# Mutating a minibinder against Speckle-type POZ protein

The target is Speckle-type POZ protein from Orchesella cincta, in a sequence that may cover just one domain.

Target sequence: MIENETNTLVISDFDDVVVKGMLEYLYTGTTYCMAERAPELLQIAEKYNLEGLKENCEYAMAESLSHENAGMFLVLAHTHNAPHLKQRTVGFINW

The site is mostly helical, a hydrophobic surface bordered by polar and charged residues, and the minibinder meets it with its first two helices. Every structure and outcome described here comes from computational prediction, not measurement.

Starting design: SSARQLRRLFRHLGAQGKRNPGMRFQVLKVGAELIIEYAEAQGLYRIAEEAARILVEILRKGNAINKRDFRRFYRRLRRLVERYAREVEAMEQ

Predicted structure:
């Protein structure tokens, strides 16, 4: 989204929990909402080129792989160019 | 084998598209792109080209893809997966 004259960064395509999670990562190197919001954090991390956060999201999602979420994770990993998650998801599906 | 792998990926994609109508477009897009990726890695450029043509049709419809469109596109992609599998299995012999 285009910034306005106040130099305030407005991130309107993600909810405030996810935005705060990204900001927490930038200041501390971790984010408390990882376990619950990793799929959304993956997306904001790709949008803003935060490779460290993106990789952390990939690892968290890979650890939570299940028969119920593997299809969704495949779609997200391919769509958002998340190669670690894609490899782990393909491995899970083919096990 | 990559044939078995691609078949299994498509089973999961199909289930995801049925389970979540809001993801119909994304499932089909990813499916077509995966066929292109797998086919190119095997040198099966005719299959990759056909998947790319189907992908263009999918992109033109975008989020307008309804349940009937999803079934039709998915079936066309599934036929390509089976052609891919036959070609790969033939190479292994």

On binder helix 1, L9 and L13 cover target L74, with L9 also reaching V90 and I93. On helix 2, binder V30 lies against target V75 and H78, while binder E33 and E37 pair with target H78 and K86. Each round mutates the incumbent, the best design so far.

## Round 1: R8->F

R8->F is predicted to be harmful. The arginine on binder helix 1 hydrogen-bonds to the backbone of target I93 and rests against N94. Phenylalanine keeps the N94 contact but has no side-chain donor for that bond, which probably explains the loss. The starting design remains the incumbent.

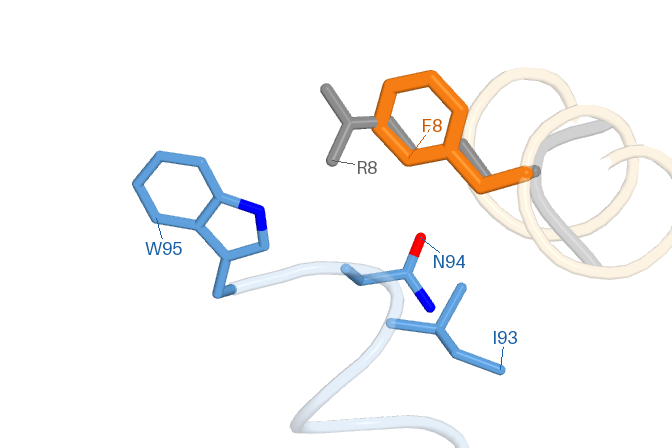
Binder R8->F beside target I93, N94 and W95, with the old side chain gray, the new one orange and target residues blue. The close-ups each come from a single predicted structure, whose polar contacts are dashed; some don't hold up in repeat predictions, and the text doesn't count them.

## Round 2: Q5->E and Q26->P

With Q5->E and Q26->P, predicted affinity rises, and this variant becomes the incumbent. Binder E5 on helix 1 meets target V90 and N94 just as glutamine does, and position 26 on helix 2 only grazes target V75 either way. These contacts do not explain the gain or show which mutation supplies it.

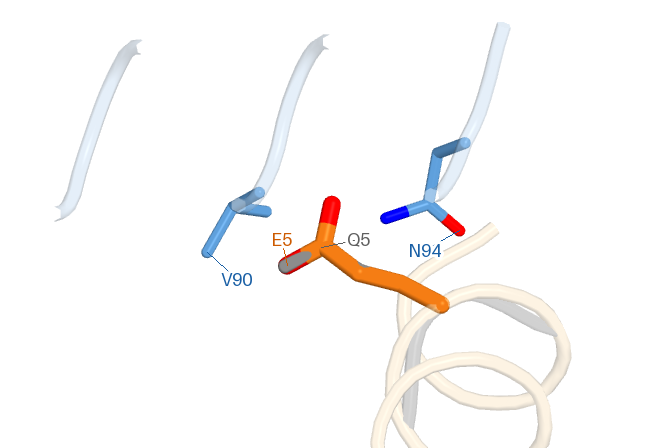
Binder Q5->E near target V90 and N94, with the old binder superposed on the new pose.

## Round 3: V27->S and V30->H

V27->S with V30->H is computed to be strongly unfavorable and is dropped. On the incumbent's helix 2, V27 brushes target V75, and V30 sits against target V75 and H78. The variant cannot be placed reliably on the target. Making this face more polar, and bulkier at position 30, plausibly spoils the fit.

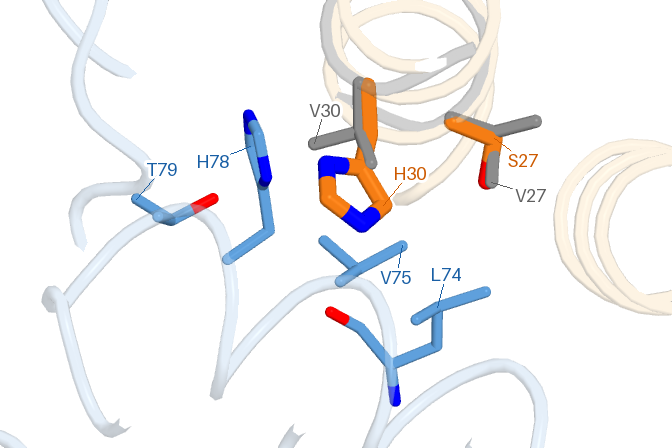
Binder V30->H and V27->S overlaid on the earlier pose, near target L74, V75, H78 and T79.

## Round 4: M23->L, K29->Q and V30->I

The variant carrying M23->L, K29->Q and V30->I is expected to be a much weaker binder. In the incumbent, M23 touches target M72 and V75, while binder K29 has no stable partner. The variant's pose is uncertain. Even isoleucine's extra carbon may crowd target V75 and H78, but the other helix 2 mutations could also be responsible.

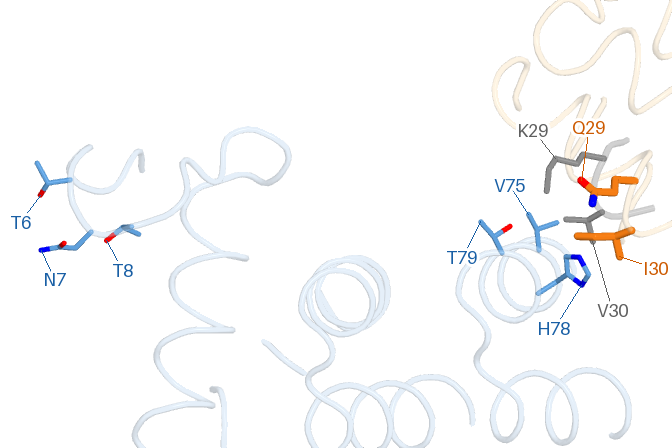
Binder V30->I and K29->Q with target T6, N7, T8, V75, H78 and T79.

## Round 5: R19->F, E37->T and N63->A

Predicted affinity falls with R19->F, E37->T and N63->A. Phenylalanine gives up binder R19's hydrogen bond to the target E68 backbone, and short, neutral threonine removes binder E37's salt bridge to target K86. Binder loop position 63 makes no lasting contact in either form. The lost polar interactions are the likely cause, in unknown shares.

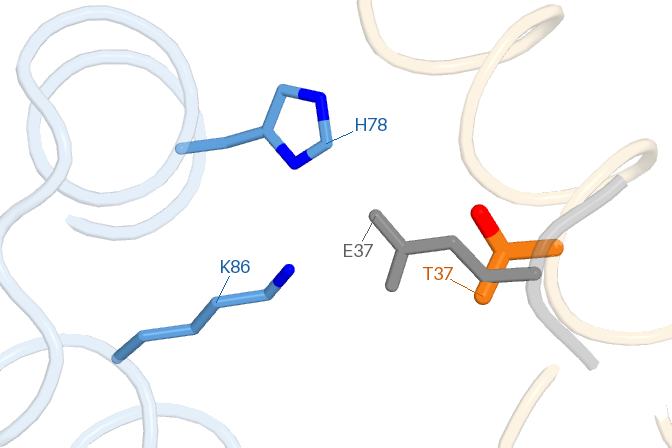
Binder E37->T near target H78 and K86.

## Round 6: L9->N and V30->F

L9->N together with V30->F is predicted to be very harmful, and no dependable pose emerges. Asparagine puts a polar amide where binder L9 covers target L74, V90 and I93. Phenylalanine puts a large ring where binder V30 fits against target V75 and H78. Either could disrupt the interface.

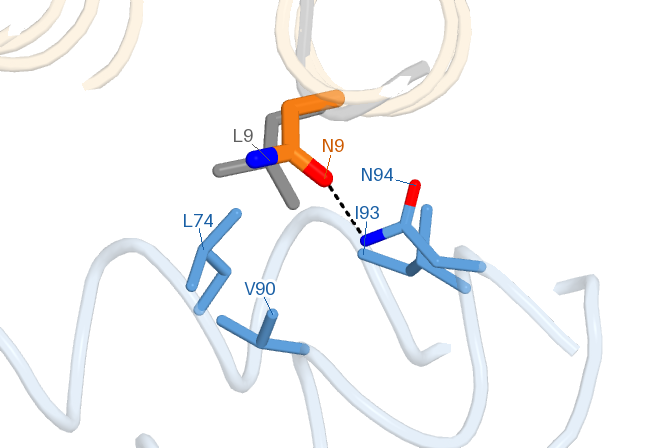
Binder L9->N with target L74, V90, I93 and N94.

## Round 7: L9->W

With L9->W alone, the design is predicted to bind far more weakly. Tryptophan still touches target L74 and I93 but loses V90. New contacts, from binder L13 to target G71 and binder L34 to target H78, suggest that the helices shift around the bulky ring. Position 9 appears to need the right shape as well as hydrophobicity.

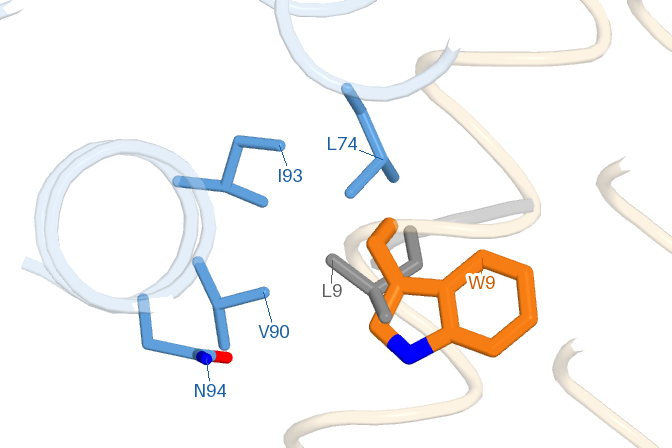
Binder L9->W among target L74, V90, I93 and N94.

## Round 8: R4->K

R4->K is predicted to be harmless, but brings no gain and is not kept. Both side chains, near the start of binder helix 1, only skim target N94. Exchanging one long positive residue for another at the rim seems to change little.

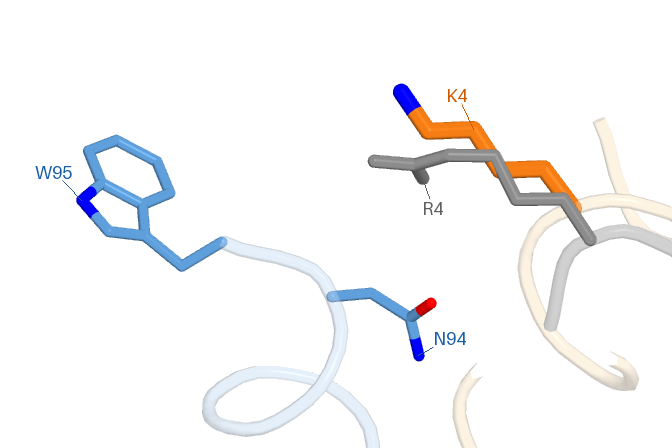
Binder R4->K beside target N94 and W95.

## Round 9: V30->R and L34->V

Predicted affinity falls sharply with V30->R and L34->V, and the variant has no trustworthy placement. Arginine brings length and charge to the spot where binder V30 meets target V75 and H78. Shortening binder L34, a turn further along helix 2, may also withdraw it from target L74. The two effects cannot be separated.

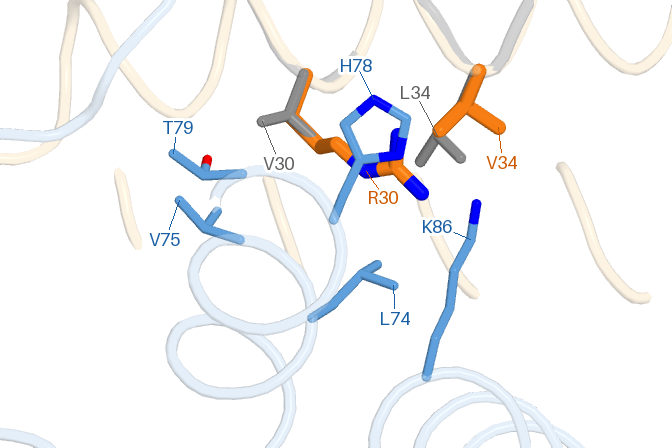
Binder V30->R and L34->V overlaid on the earlier pose, with target L74, V75, H78, T79 and K86.

## Round 10: E5->D and K29->Q

E5->D with K29->Q is computed to be highly unfavorable. Aspartate keeps binder E5's charge and its contact with target N94, but is a carbon shorter and no longer reaches V90. Binder position 29 has no consistent contact before or after. Lost reach is a reasonable explanation, although K29->Q also appears in round 4 and cannot be cleared.

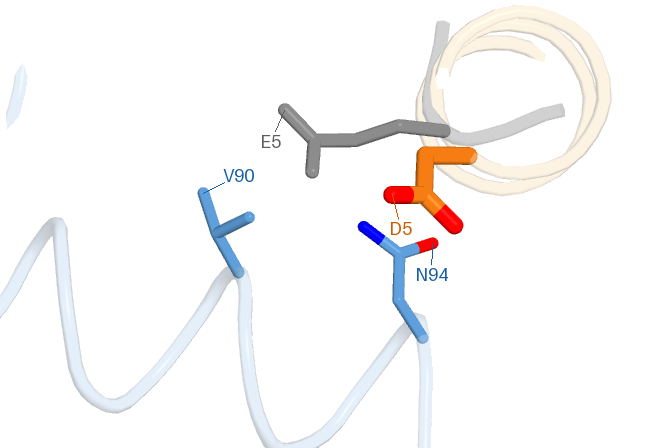
Binder E5->D near target V90 and N94.

## Round 11: L9->Q and Y38->E

L9->Q plus Y38->E is expected to give a weaker binder. Glutamine retains target L74 and I93 but loses V90, and binder position 38 loses its faint touch on V90 too. Elsewhere, binder E5, R8 and L34 stop packing against target V90, N94 and L74, respectively, while binder H12 gains target A70. Polar groups beside this hydrophobic patch seem to loosen the surrounding interface.

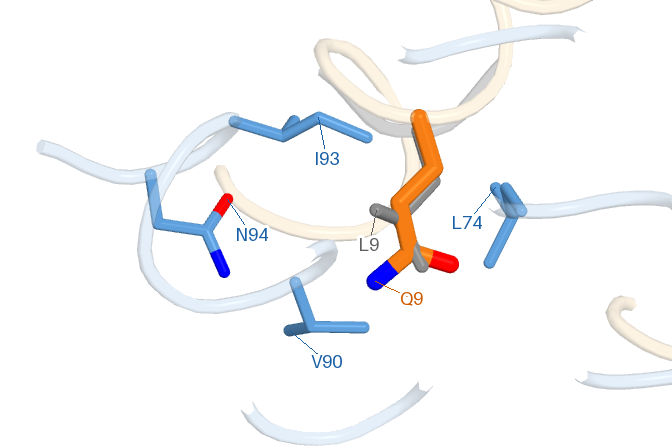
Binder L9->Q with target L74, V90, I93 and N94.

## Round 12: F25->N, K29->E and L59->M

The combination of F25->N, K29->E and L59->M is predicted to be harmful. None of these positions, on binder helices 2 and 3, holds a steady target contact in either design, yet binder L34 loses target L74. An indirect effect on helix packing or charge is possible, but the contacts leave the cause open.

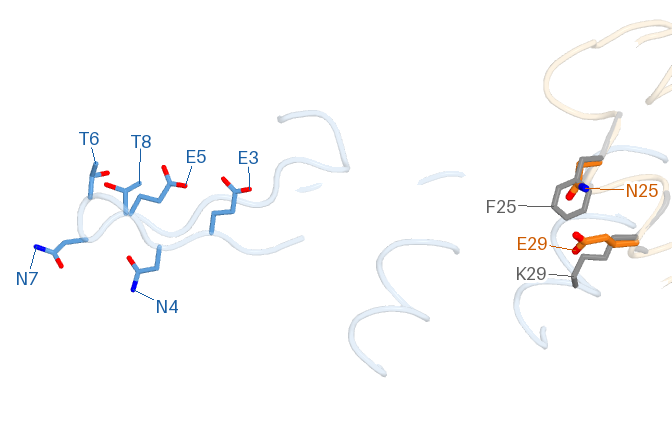
Binder K29->E and F25->N with the target stretch from E3 to T8.

## Round 13: H12->Y, E87->R and E89->R

With H12->Y, E87->R and E89->R, the design is predicted to bind more tightly, and all three enter the incumbent. On binder helix 1, H12 touches only target I93. Tyrosine keeps that contact, extends to A70 and H67, and hydrogen-bonds to H67. Binder R8 also regains its bond to the target I93 backbone.

A longer aromatic side chain with a polar tip appears to suit this edge of the patch. Still, the arginines on binder helix 4 change the net charge considerably and may contribute despite having no stable target contact.

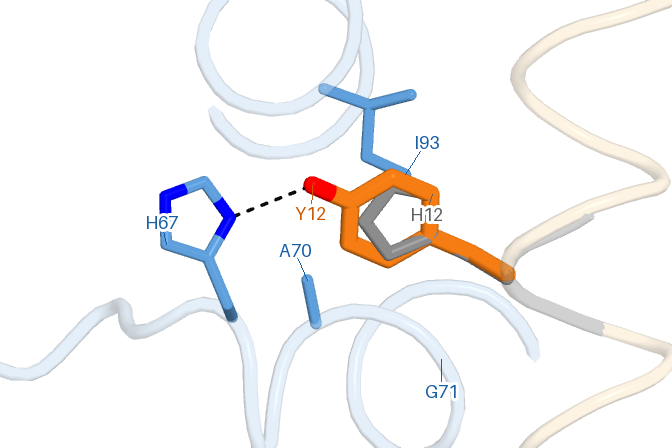
Binder H12->Y beside target H67, A70, G71 and I93.

## Round 14: V30->H

V30->H by itself is predicted to be severely harmful. Valine's packing against target V75 and H78 gives way to a complex that cannot be modelled with confidence. This mutation could therefore account for round 3 unaided, probably because histidine is too large or too polar for the space.

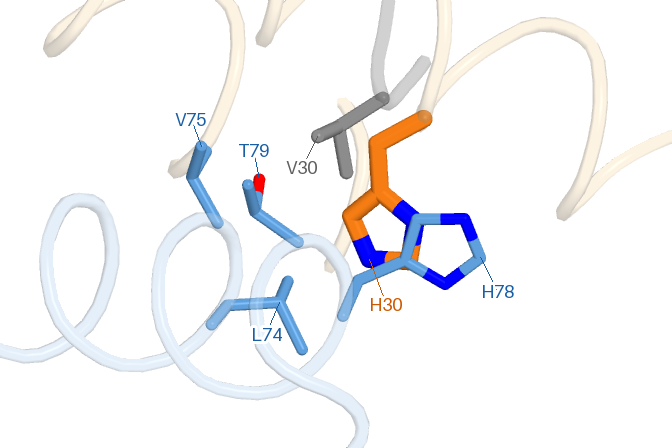
Binder V30->H with target L74, V75, H78 and T79.

## Round 15: V56->P

V56->P is computed to be favorable and joins the incumbent. Position 56 lies on binder helix 3, where neither residue engages the target steadily, so contacts offer no explanation. Proline usually bends or breaks a helix and might adjust the scaffold behind the interface, but that is conjecture.

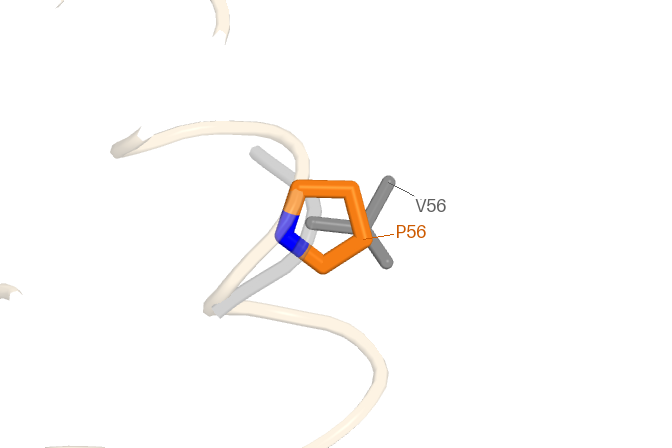
Binder V56->P, with no target residue near enough to be drawn.

## Round 16: Q16->E and E33->D

Predicted affinity holds about level with Q16->E and E33->D, and the incumbent stays. Binder position 16 still lies against target G71 and M72. The shorter acid at binder position 33 still touches and hydrogen-bonds to target H78. Preserving those interactions seems sufficient, even though binder L34 slips off target L74.

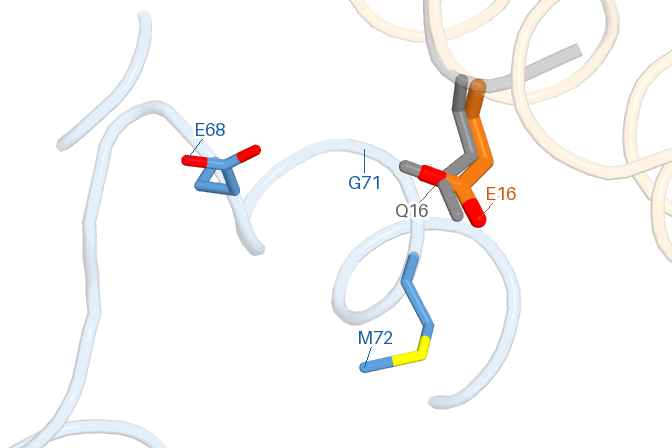
Binder Q16->E near target E68, G71 and M72.

## Round 17: E5->L

E5->L is computed to be neutral and is not carried forward. Leucine keeps the contacts with target V90 and N94, although binder R8 no longer rests on N94. Glutamine, glutamate and leucine all reach V90 where aspartate does not, which suggests that reach matters more than charge here.

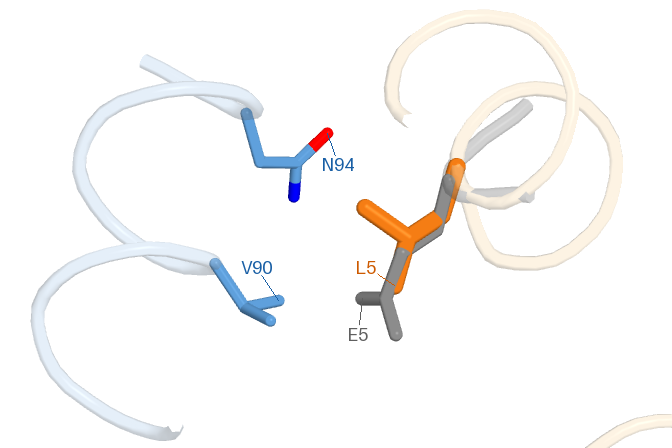
Binder E5->L beside target V90 and N94.

## Round 18: E5->Q and Q16->L

The variant with E5->Q and Q16->L is expected to bind about as well as the incumbent, which remains. Binder Q5 keeps target V90 and N94, and binder L16 keeps target G71 and M72. Binder R8 loses its bond to the target I93 backbone without evident net cost, so that bond may not fully explain round 1.

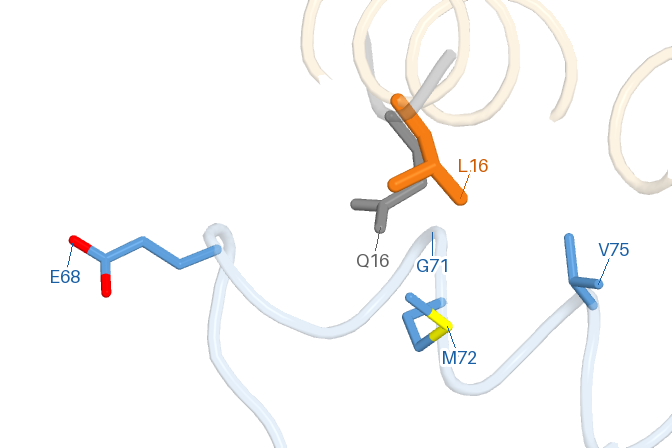
Binder Q16->L with target E68, G71, M72 and V75.

## Round 19: M23->L

M23->L is predicted to be harmless and is not adopted. Leucine gives up methionine's contacts with target M72 and V75, while binder Q16 gains a possibly compensating hydrogen bond to the target E68 backbone. This points toward V30->I or K29->Q as the trouble in round 4, though the incumbent has changed since.

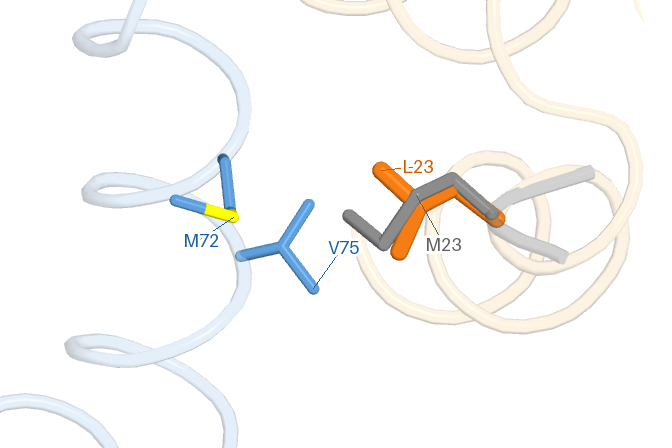
Binder M23->L near target M72 and V75.

## The final design

The best design overall is the incumbent from round 15, carrying Q5->E, H12->Y, Q26->P, V56->P, E87->R and E89->R. It is predicted to bind far more tightly than the starting design, and its interface is modelled with confidence.

Final sequence: SSARELRRLFRYLGAQGKRNPGMRFPVLKVGAELIIEYAEAQGLYRIAEEAARILPEILRKGNAINKRDFRRFYRRLRRLVERYARRVRAMEQ

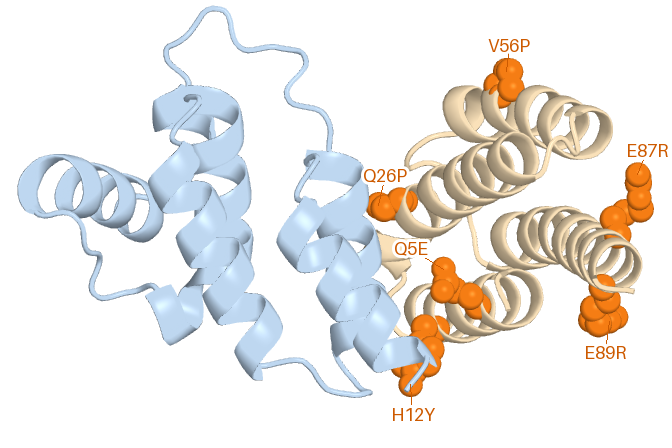
The final complex, with the target pale blue, the binder pale orange and side chains that differ from the start as orange spheres.

## What this target wants from a binder

The predictions favor a closely fitted aliphatic center: binder L9 against target L74, V90 and I93, and binder V30 against target V75 and H78, with binder L13 and L34 also covering target L74. Every variant that replaces L9 or V30 fares worse, though only L9->W and V30->H are tested alone.

Around that center, the favored design has binder Y12 reaching target H67, and binder R8 and R19 bonding to the target backbone at I93 and E68. It also has an acid of either length at binder position 33 for target H78, and binder E37 for target K86. Binder position 5 accepts glutamate, glutamine or leucine, all of which reach target V90. Position 16 accepts the same set, and position 23 takes methionine or leucine.

The predictions argue against bulky or polar residues at binder positions 9 and 30. Less certainly, because the evidence comes from combined mutations, they disfavor aspartate at position 5, replacing K29, and removing R19 and E37 together. They also favor proline at binder position 56, so positions outside the interface deserve testing even when contacts give no guidance.